# Reviewing a minibinder against a retrotransposon gag domain

A methionine, flexible and nonpolar, sat amid a helical patch of valine, alanine and other methionines on the target, a retrotransposon gag domain-containing protein from Pentapetalae. Nothing was measured in a laboratory; every structure and outcome here was computed.

Target sequence, possibly one domain of the protein: MFLEKFFPDSRTTAIRKDISGIRQLGGESLYEYWERFKKLCASCPHHQISERLLLQYFYEGMNNMERSMIDVASGGALGDMTPVEARHMIEKMASNSQ

Starting 72-residue minibinder: SEEEDAKELYEEFLEEVKKAKSSKELTEIYRKYLSEFMKAQAKTKDEDIKELISKYLQGMVEETKKAKRALQ

Here is the predicted structure of the unmutated complex.
């Protein structure tokens, strides 16, 4: 952990790429997608990606229907939401998708 | 019945959307009814009702977007 913070390795770089490119899979519920995203982020605790940017990547990977629900609630692309509000909305929607 | 309750809730949403005069009001209306529909969907054990509510959720997205465009 300490050494990874100062000397990032190829695993950290690879996980950061996986985070930035994450996409909801065909047939995957929003709950499953959110859980998979959280597991990916937890696998690299020192990814050095801000909460806002993490949520932006998650949002960009959502399927069109659920992304549109967030767009309407937020004024577009999470725009009017704080990171706390955005996480709360995503968690409510994910819980409801089970 | 749960079906009639969901339909009435959607009709209430549509009436509030018709009265809204700003994009901010439309967002507030959408958030209110989104919360109500998600609560109803979480409570029901009837899969046909869950599917009906999903269709209303999609309809609310479309109608709110349409109303916001009309105000521009």

That methionine was the target's Met69. Around it, the binder's third helix laid Gln58, Val61, Thr64 and Lys65 along target residues Met65 to Val72. The second helix, from Thr27 to Gln41, ran from the target's Ala73 across Met89 and Met93 to Asn96. Each design was made from the best so far, called the current lead.

## Y30F

Prediction placed Y30F above the starting binder. In the binder's second helix, Tyr30 had rested on the target's Val72 and Ala73; phenylalanine kept both and added Met69. A ring without a hydroxyl probably suited this nonpolar patch better. The design became the current lead.

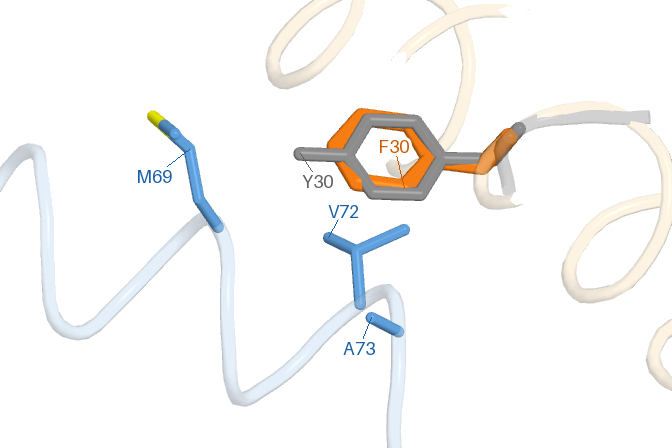
Y30F beside target Met69, Val72 and Ala73, with the old side chain gray, the new one orange and target residues blue. Throughout, dashed lines are the polar contacts of just the one model drawn; a bond that most other predictions lack is treated as absent in the text.

## F30H

With F30H built in, the binder was predicted to be a far looser partner. Phe30 had covered target Met69, Val72 and Ala73, whereas the histidine design could not be placed reliably. A smaller, polar ring seemed a poor substitute, and Phe30 stayed.

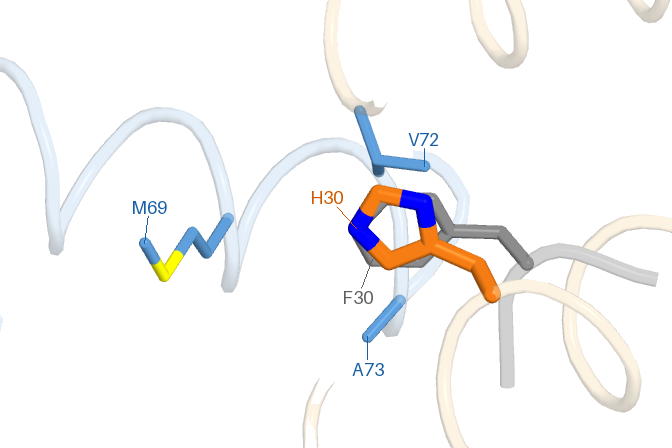
F30H with target Met69, Val72 and Ala73.

## A42G

The modelled interface after A42G was about as stable as before. Alanine and glycine at this second-helix position both only grazed the target's Asn96, so there was apparently little packing to lose. The swap was not carried forward.

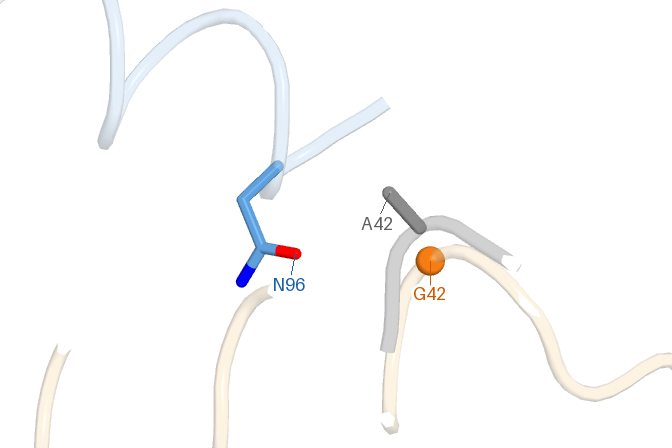
A42G near target Asn96.

## R31L/Q58V

When the binder took on R31L/Q58V, its predicted engagement was severely impaired. Leu31 still touched target Ala73 but lacked arginine's hydrogen bond to that backbone, while Val58 kept glutamine's contact with target Met65. Nearby packing shifted too, with the binder's Phe30 leaving target Ala73. The missing bond may have mattered, but the swaps were not separated, and neither was kept.

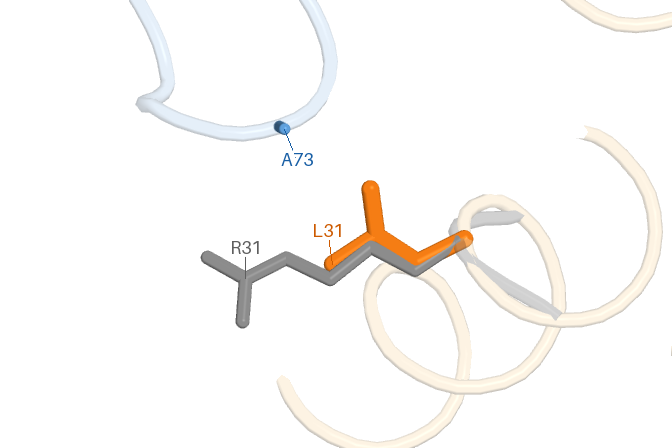
R31L at target Ala73, with the old binder laid onto the new pose.

## F30E

F30E appeared to impair modelled binding greatly. The ring's contacts with target Met69, Val72 and Ala73 gave way to an uncertain placement. Burying a carboxylate among nonpolar side chains is costly, which probably explained the result. The current lead stood.

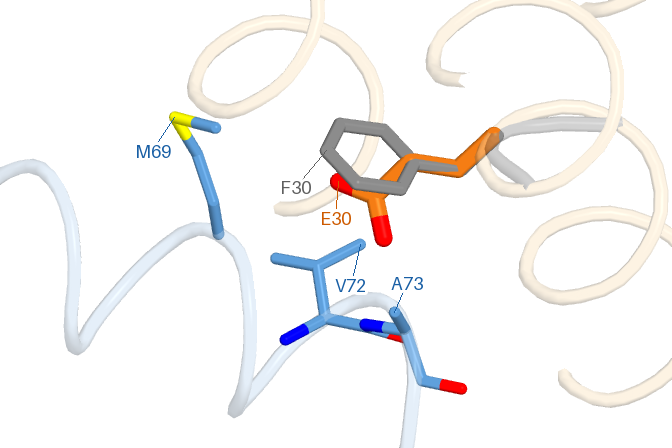
F30E laid onto the earlier design's pose, with target Met69, Val72 and Ala73.

## F30L/Q58I

F30L/Q58I was computed to fall far below the current lead. Binder Phe30 and Gln58 had met the target's Met69 patch and Met65 respectively, but no dependable arrangement emerged with these aliphatic replacements. Being nonpolar was apparently not enough, though either swap could have been responsible. Both were dropped.

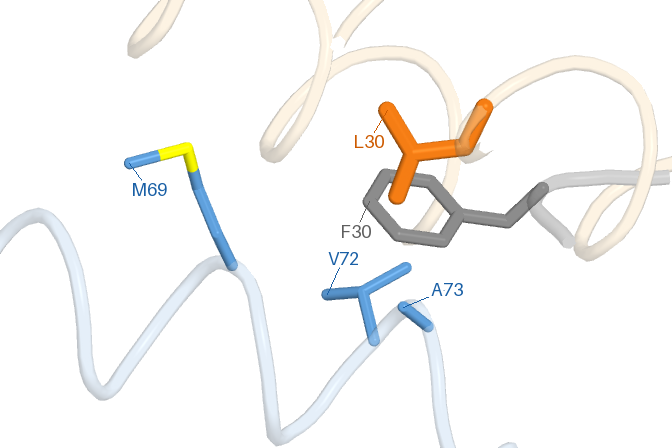
F30L with target Met69, Val72 and Ala73.

## M38V

Introducing M38V gave the target a much looser predicted partner. From the binder's second helix, Met38 had spanned target Lys92, Met93 and Asn96; valine reached only Asn96, and binder Leu34 lost target Met89. The short, branched side chain probably lacked the necessary reach, so Met38 remained.

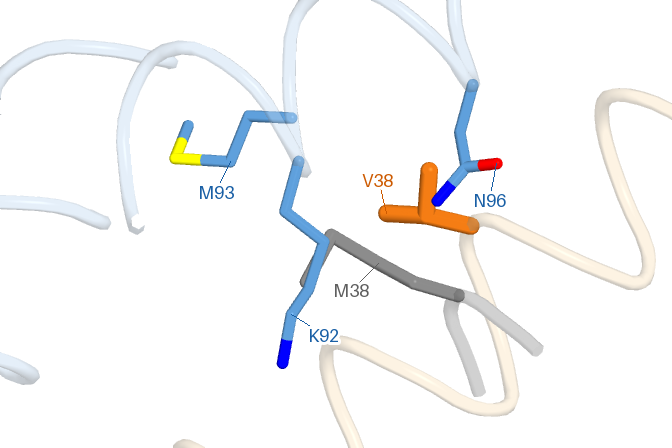
M38V with target Lys92, Met93 and Asn96.

## L57M

After L57M, the interface was predicted to be more stable. Leu57, in the binder's third helix, had only brushed target Met65, whereas methionine settled against Met69, plausibly because its unbranched chain reached farther.

The binder's second helix adjusted as well. Leu34 moved from target Met89 to Met69, Ser35 gained a hydrogen bond to target Asn96, and Lys39 leaned on that same asparagine. Binder Thr27 and Met38 let go of target Ala73 and Lys92 respectively. This design, carrying Y30F/L57M, became the current lead.

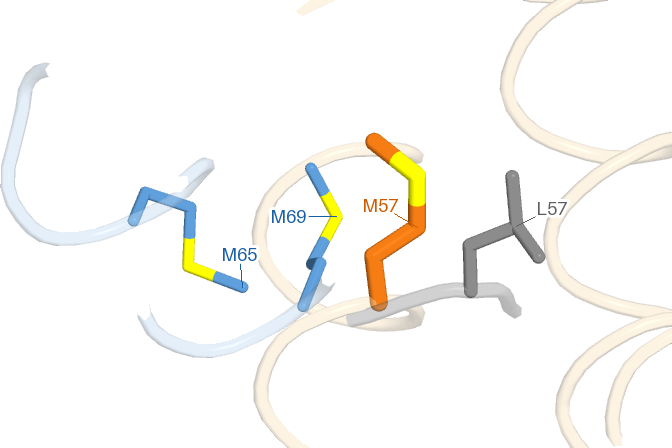
L57M with target Met65 and Met69.

## F30W/T64Y

A binder carrying F30W/T64Y was expected to engage far less well. Its Phe30 and Thr64 had converged on target Val72 from different helices, and with both enlarged it had no trustworthy placement. Crowding was a plausible cause, although neither swap was tested alone. The current lead was retained.

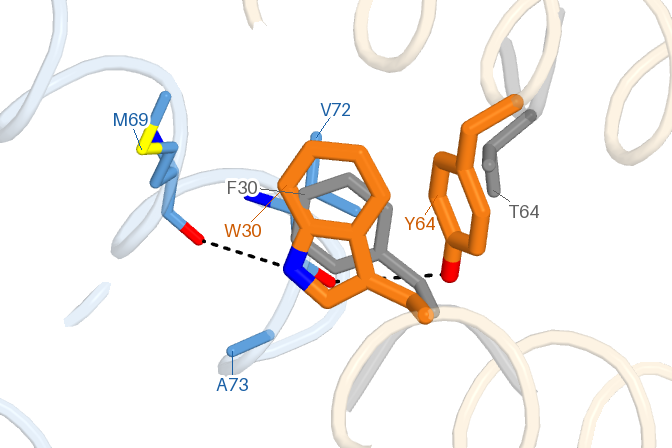
F30W/T64Y with target Met69, Val72 and Ala73.

## Q58D

Q58D appeared to weaken predicted binding sharply. Binder Gln58 had lain against target Met65; aspartate lost that contact and only skimmed Met69. Binder Leu34 also left target Met69, and Ser35 and Lys39 left target Asn96, although Thr27 regained target Ala73. Shorter reach, added charge or both could have been responsible. Gln58 stayed.

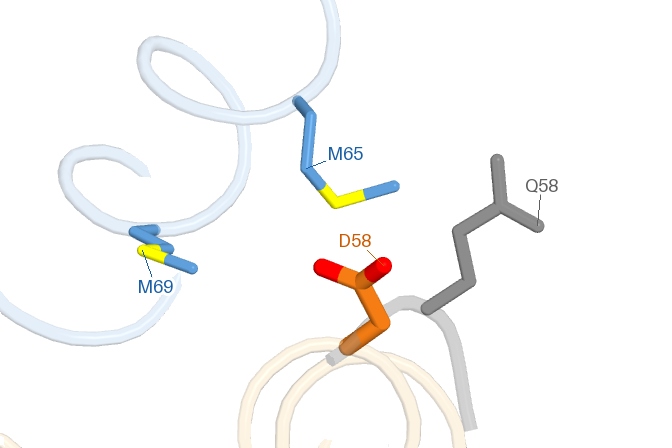
Q58D with target Met65 and Met69.

## R31Y

Computation put R31Y far below the current lead. Binder Arg31 had pressed against target Ala73 and hydrogen-bonded to its backbone, while tyrosine made only glancing contact with target Ala73, Met89, Lys92 and Met93. As in the leucine design, the bond vanished, suggesting that arginine's long, flexible donor was useful. The swap was discarded.

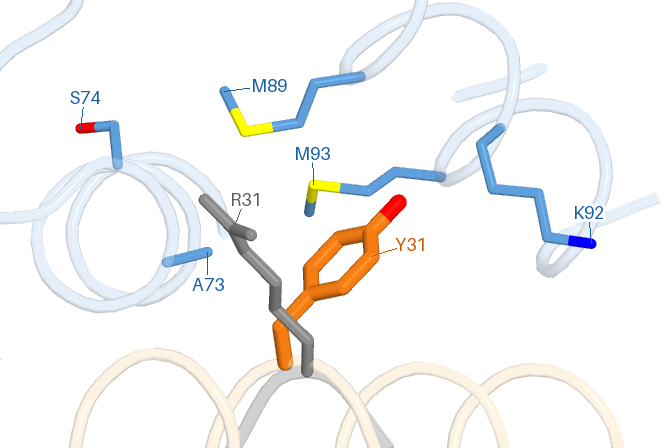
R31Y with target Ala73, Ser74, Met89, Lys92 and Met93.

## F30N/L34R

With F30N/L34R installed, the binder was modelled as a far looser partner. Both original side chains had touched target Met69, but the binder now sat differently. Its Asn30 hydrogen-bonded to target Asp80 and the Gly79 backbone. Its Arg34 bonded to the backbones of target Gly75 and Gly76, touched Gly79 and formed a salt bridge with Asp80. These polar contacts apparently could not replace the nonpolar packing, and the design was dropped.

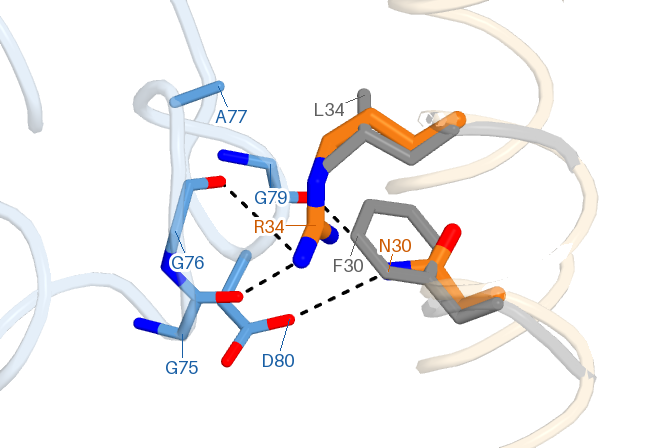
F30N/L34R with target Gly75, Gly76, Ala77, Gly79 and Asp80, the old binder laid onto the new pose.

## Q58E/K65E

The computed interface after Q58E/K65E was much less stable. The binder's Gln58 and Lys65 had contacted the target's Met65 and Val72 respectively, and the new design found no reliable position. Negative charge beside those nonpolar residues may have been unfavorable, but the individual effects were unresolved. Neither swap was kept.

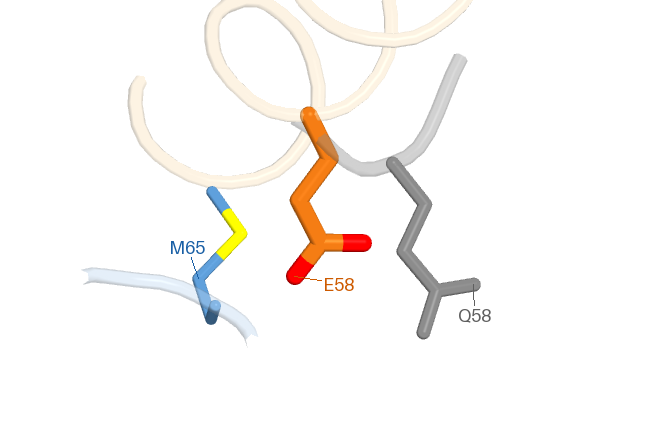
Q58E beside target Met65.

## F30Y

When the binder took on F30Y, restoring its original residue, predicted engagement fell steeply. Tyrosine kept the contacts with target Met69, Val72 and Ala73 and added a hydrogen bond to the Met69 backbone. However, binder Ser35 and Lys39 lost target Asn96, and Ala42 lost a contact it had acquired with target Ser97, while binder Thr27 and Gln41 regained their starting contacts. Accommodating the hydroxyl may have shifted the helix at a cost the new bond did not repay. Phe30 stayed.

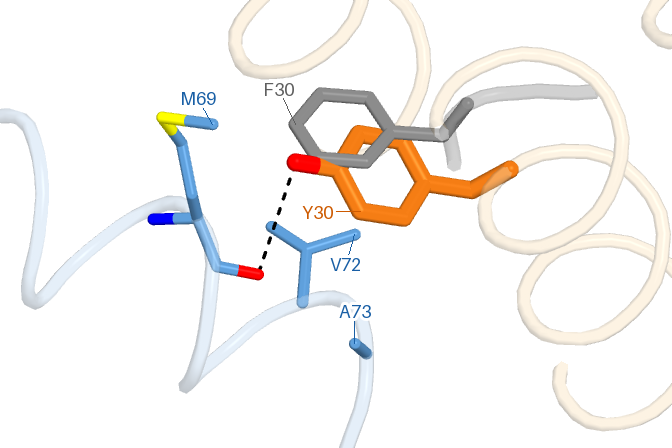
F30Y with target Met69, Val72 and Ala73.

## E3K/S35A

E3K/S35A appeared to improve modelled binding. Position 3, in the binder's first helix, had no consistent target contact as glutamate or lysine. Binder Ser35 had hydrogen-bonded to target Asn96, which alanine scarcely reached. The contacts did not explain the gain. Alanine's helix preference or the altered charge might have helped, but neither swap was isolated. Both joined the current lead.

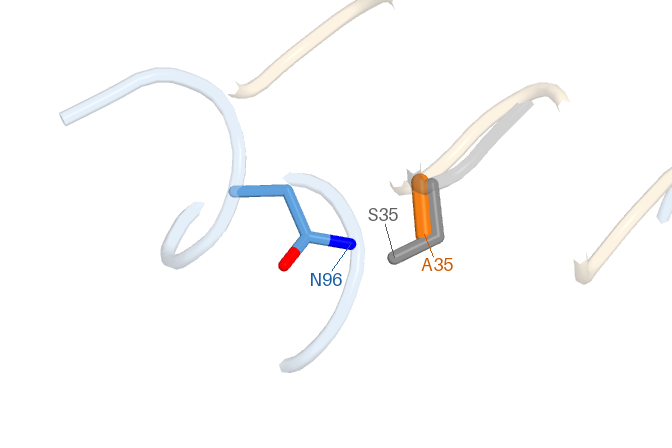
S35A near target Asn96.

## F30K

Prediction placed F30K far below the current lead. Binder Phe30 had nestled against target Met69, Val72 and Ala73, but the lysine design had no dependable placement. As with glutamate, a charged group probably suited this nonpolar patch poorly, whatever its sign. Phe30 was kept.

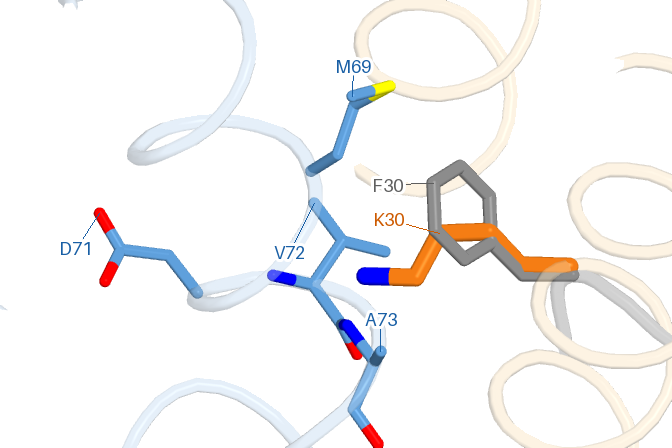
F30K laid onto the earlier design's pose, with target Met69, Asp71, Val72 and Ala73.

## A42G, with E3K/Y30F/S35A/L57M in place

Built into this binder, A42G gave the target a far looser predicted partner. Binder Ala42 had come to rest on target Ser97, whereas glycine only grazed Ser97 and Gln98; a new contact from binder Met38 to Ser97 did not compensate. The previously neutral swap probably hurt because the methyl group now contributed packing, perhaps compounded by glycine's flexibility. Ala42 was retained.

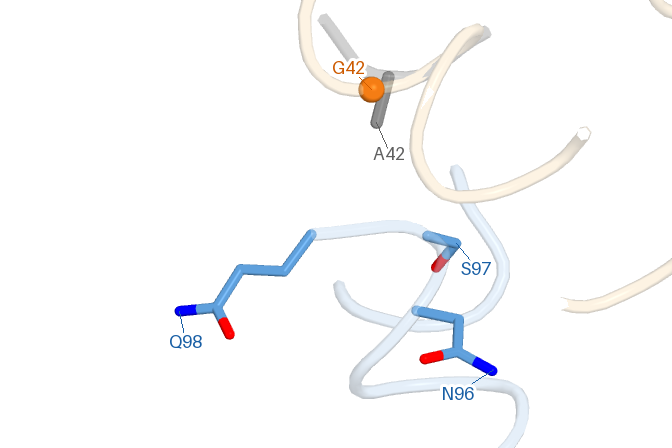
A42G with target Asn96, Ser97 and Gln98.

## L34F/Q58D

The modelled interface after L34F/Q58D was much less stable. Phe34 kept leucine's contact with target Met69 and added Met89 and Met93, while Asp58 traded glutamine's packing against target Met65 for faint contact with Met65 and Met69. Binder Lys39 and Ala42 lost target Asn96 and Ser97 respectively, although binder Gln41 and the Met38 backbone gained hydrogen bonds to Asn96. Q58D had already fared very poorly alone, so the effect of L34F remained unknown. Neither swap was kept.

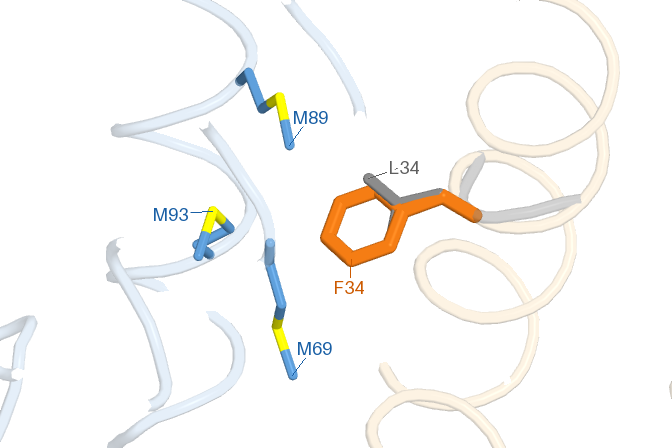
L34F with target Met69, Met89 and Met93, the old binder laid onto the new pose.

## V61W

When the binder took on V61W, its expected engagement was greatly impaired. From the third helix, Val61 had fitted against target Ser68 and Met69, whereas the tryptophan design could not be positioned with any certainty. The bulky indole probably had too little room, and Val61 stayed.

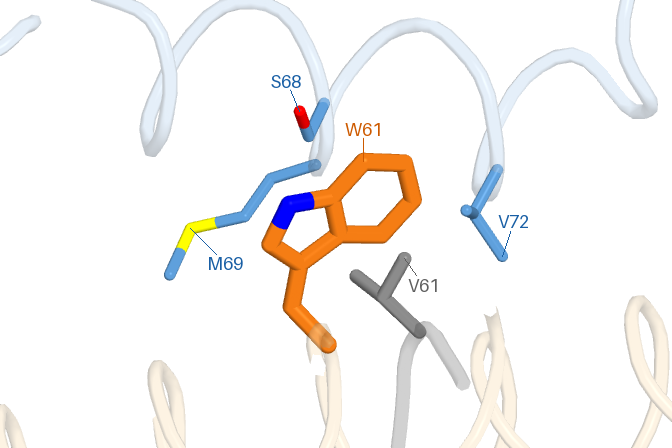
V61W with target Ser68, Met69 and Val72.

## E3K/Y30F/S35A/L57M

The best design overall carried E3K/Y30F/S35A/L57M. It was predicted to bind far better than the starting minibinder, and its interface was modelled with confidence.

Final sequence: SEKEDAKELYEEFLEEVKKAKSSKELTEIFRKYLAEFMKAQAKTKDEDIKELISKYMQGMVEETKKAKRALQ

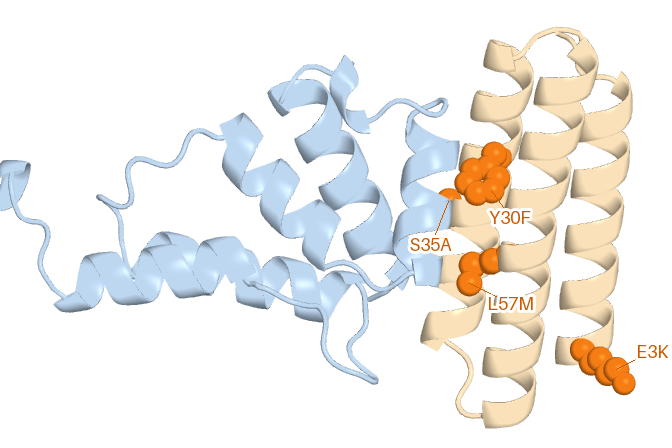
The whole final complex, with the target pale blue, the binder pale orange and the E3K/Y30F/S35A/L57M side chains as orange spheres.

The predictions favored closely fitted nonpolar packing around the target's Met69, supplied by binder Phe30, Leu34, Met57 and Val61. Phenylalanine was preferred at position 30, where it also covered target Val72 and Ala73. Methionine outdid leucine at 57, and compact valine far outdid tryptophan at 61. Around that core, the favored binder had a long hydrogen-bond donor, Arg31, at the target's Ala73 backbone, and a long nonpolar side chain, Met38, reaching target Met93 and Asn96. Its neutral Gln58 lay against target Met65, and its Ala42 against target Ser97. Binder Lys39 at target Asn96, and Thr64 and Lys65 at target Val72, completed the interface, though none of the three was changed alone.

The predictions disfavored polar or charged side chains at binder position 30, aspartate at 58, valine at 38, a bulky ring at 61, loss of the Arg31 hydrogen bond, and glycine at 42 once that position rested on the target. Added hydrogen bonds did not rescue designs that gave up packing, so the computed results favored preserving the fit around target Met69 before adding polar contacts.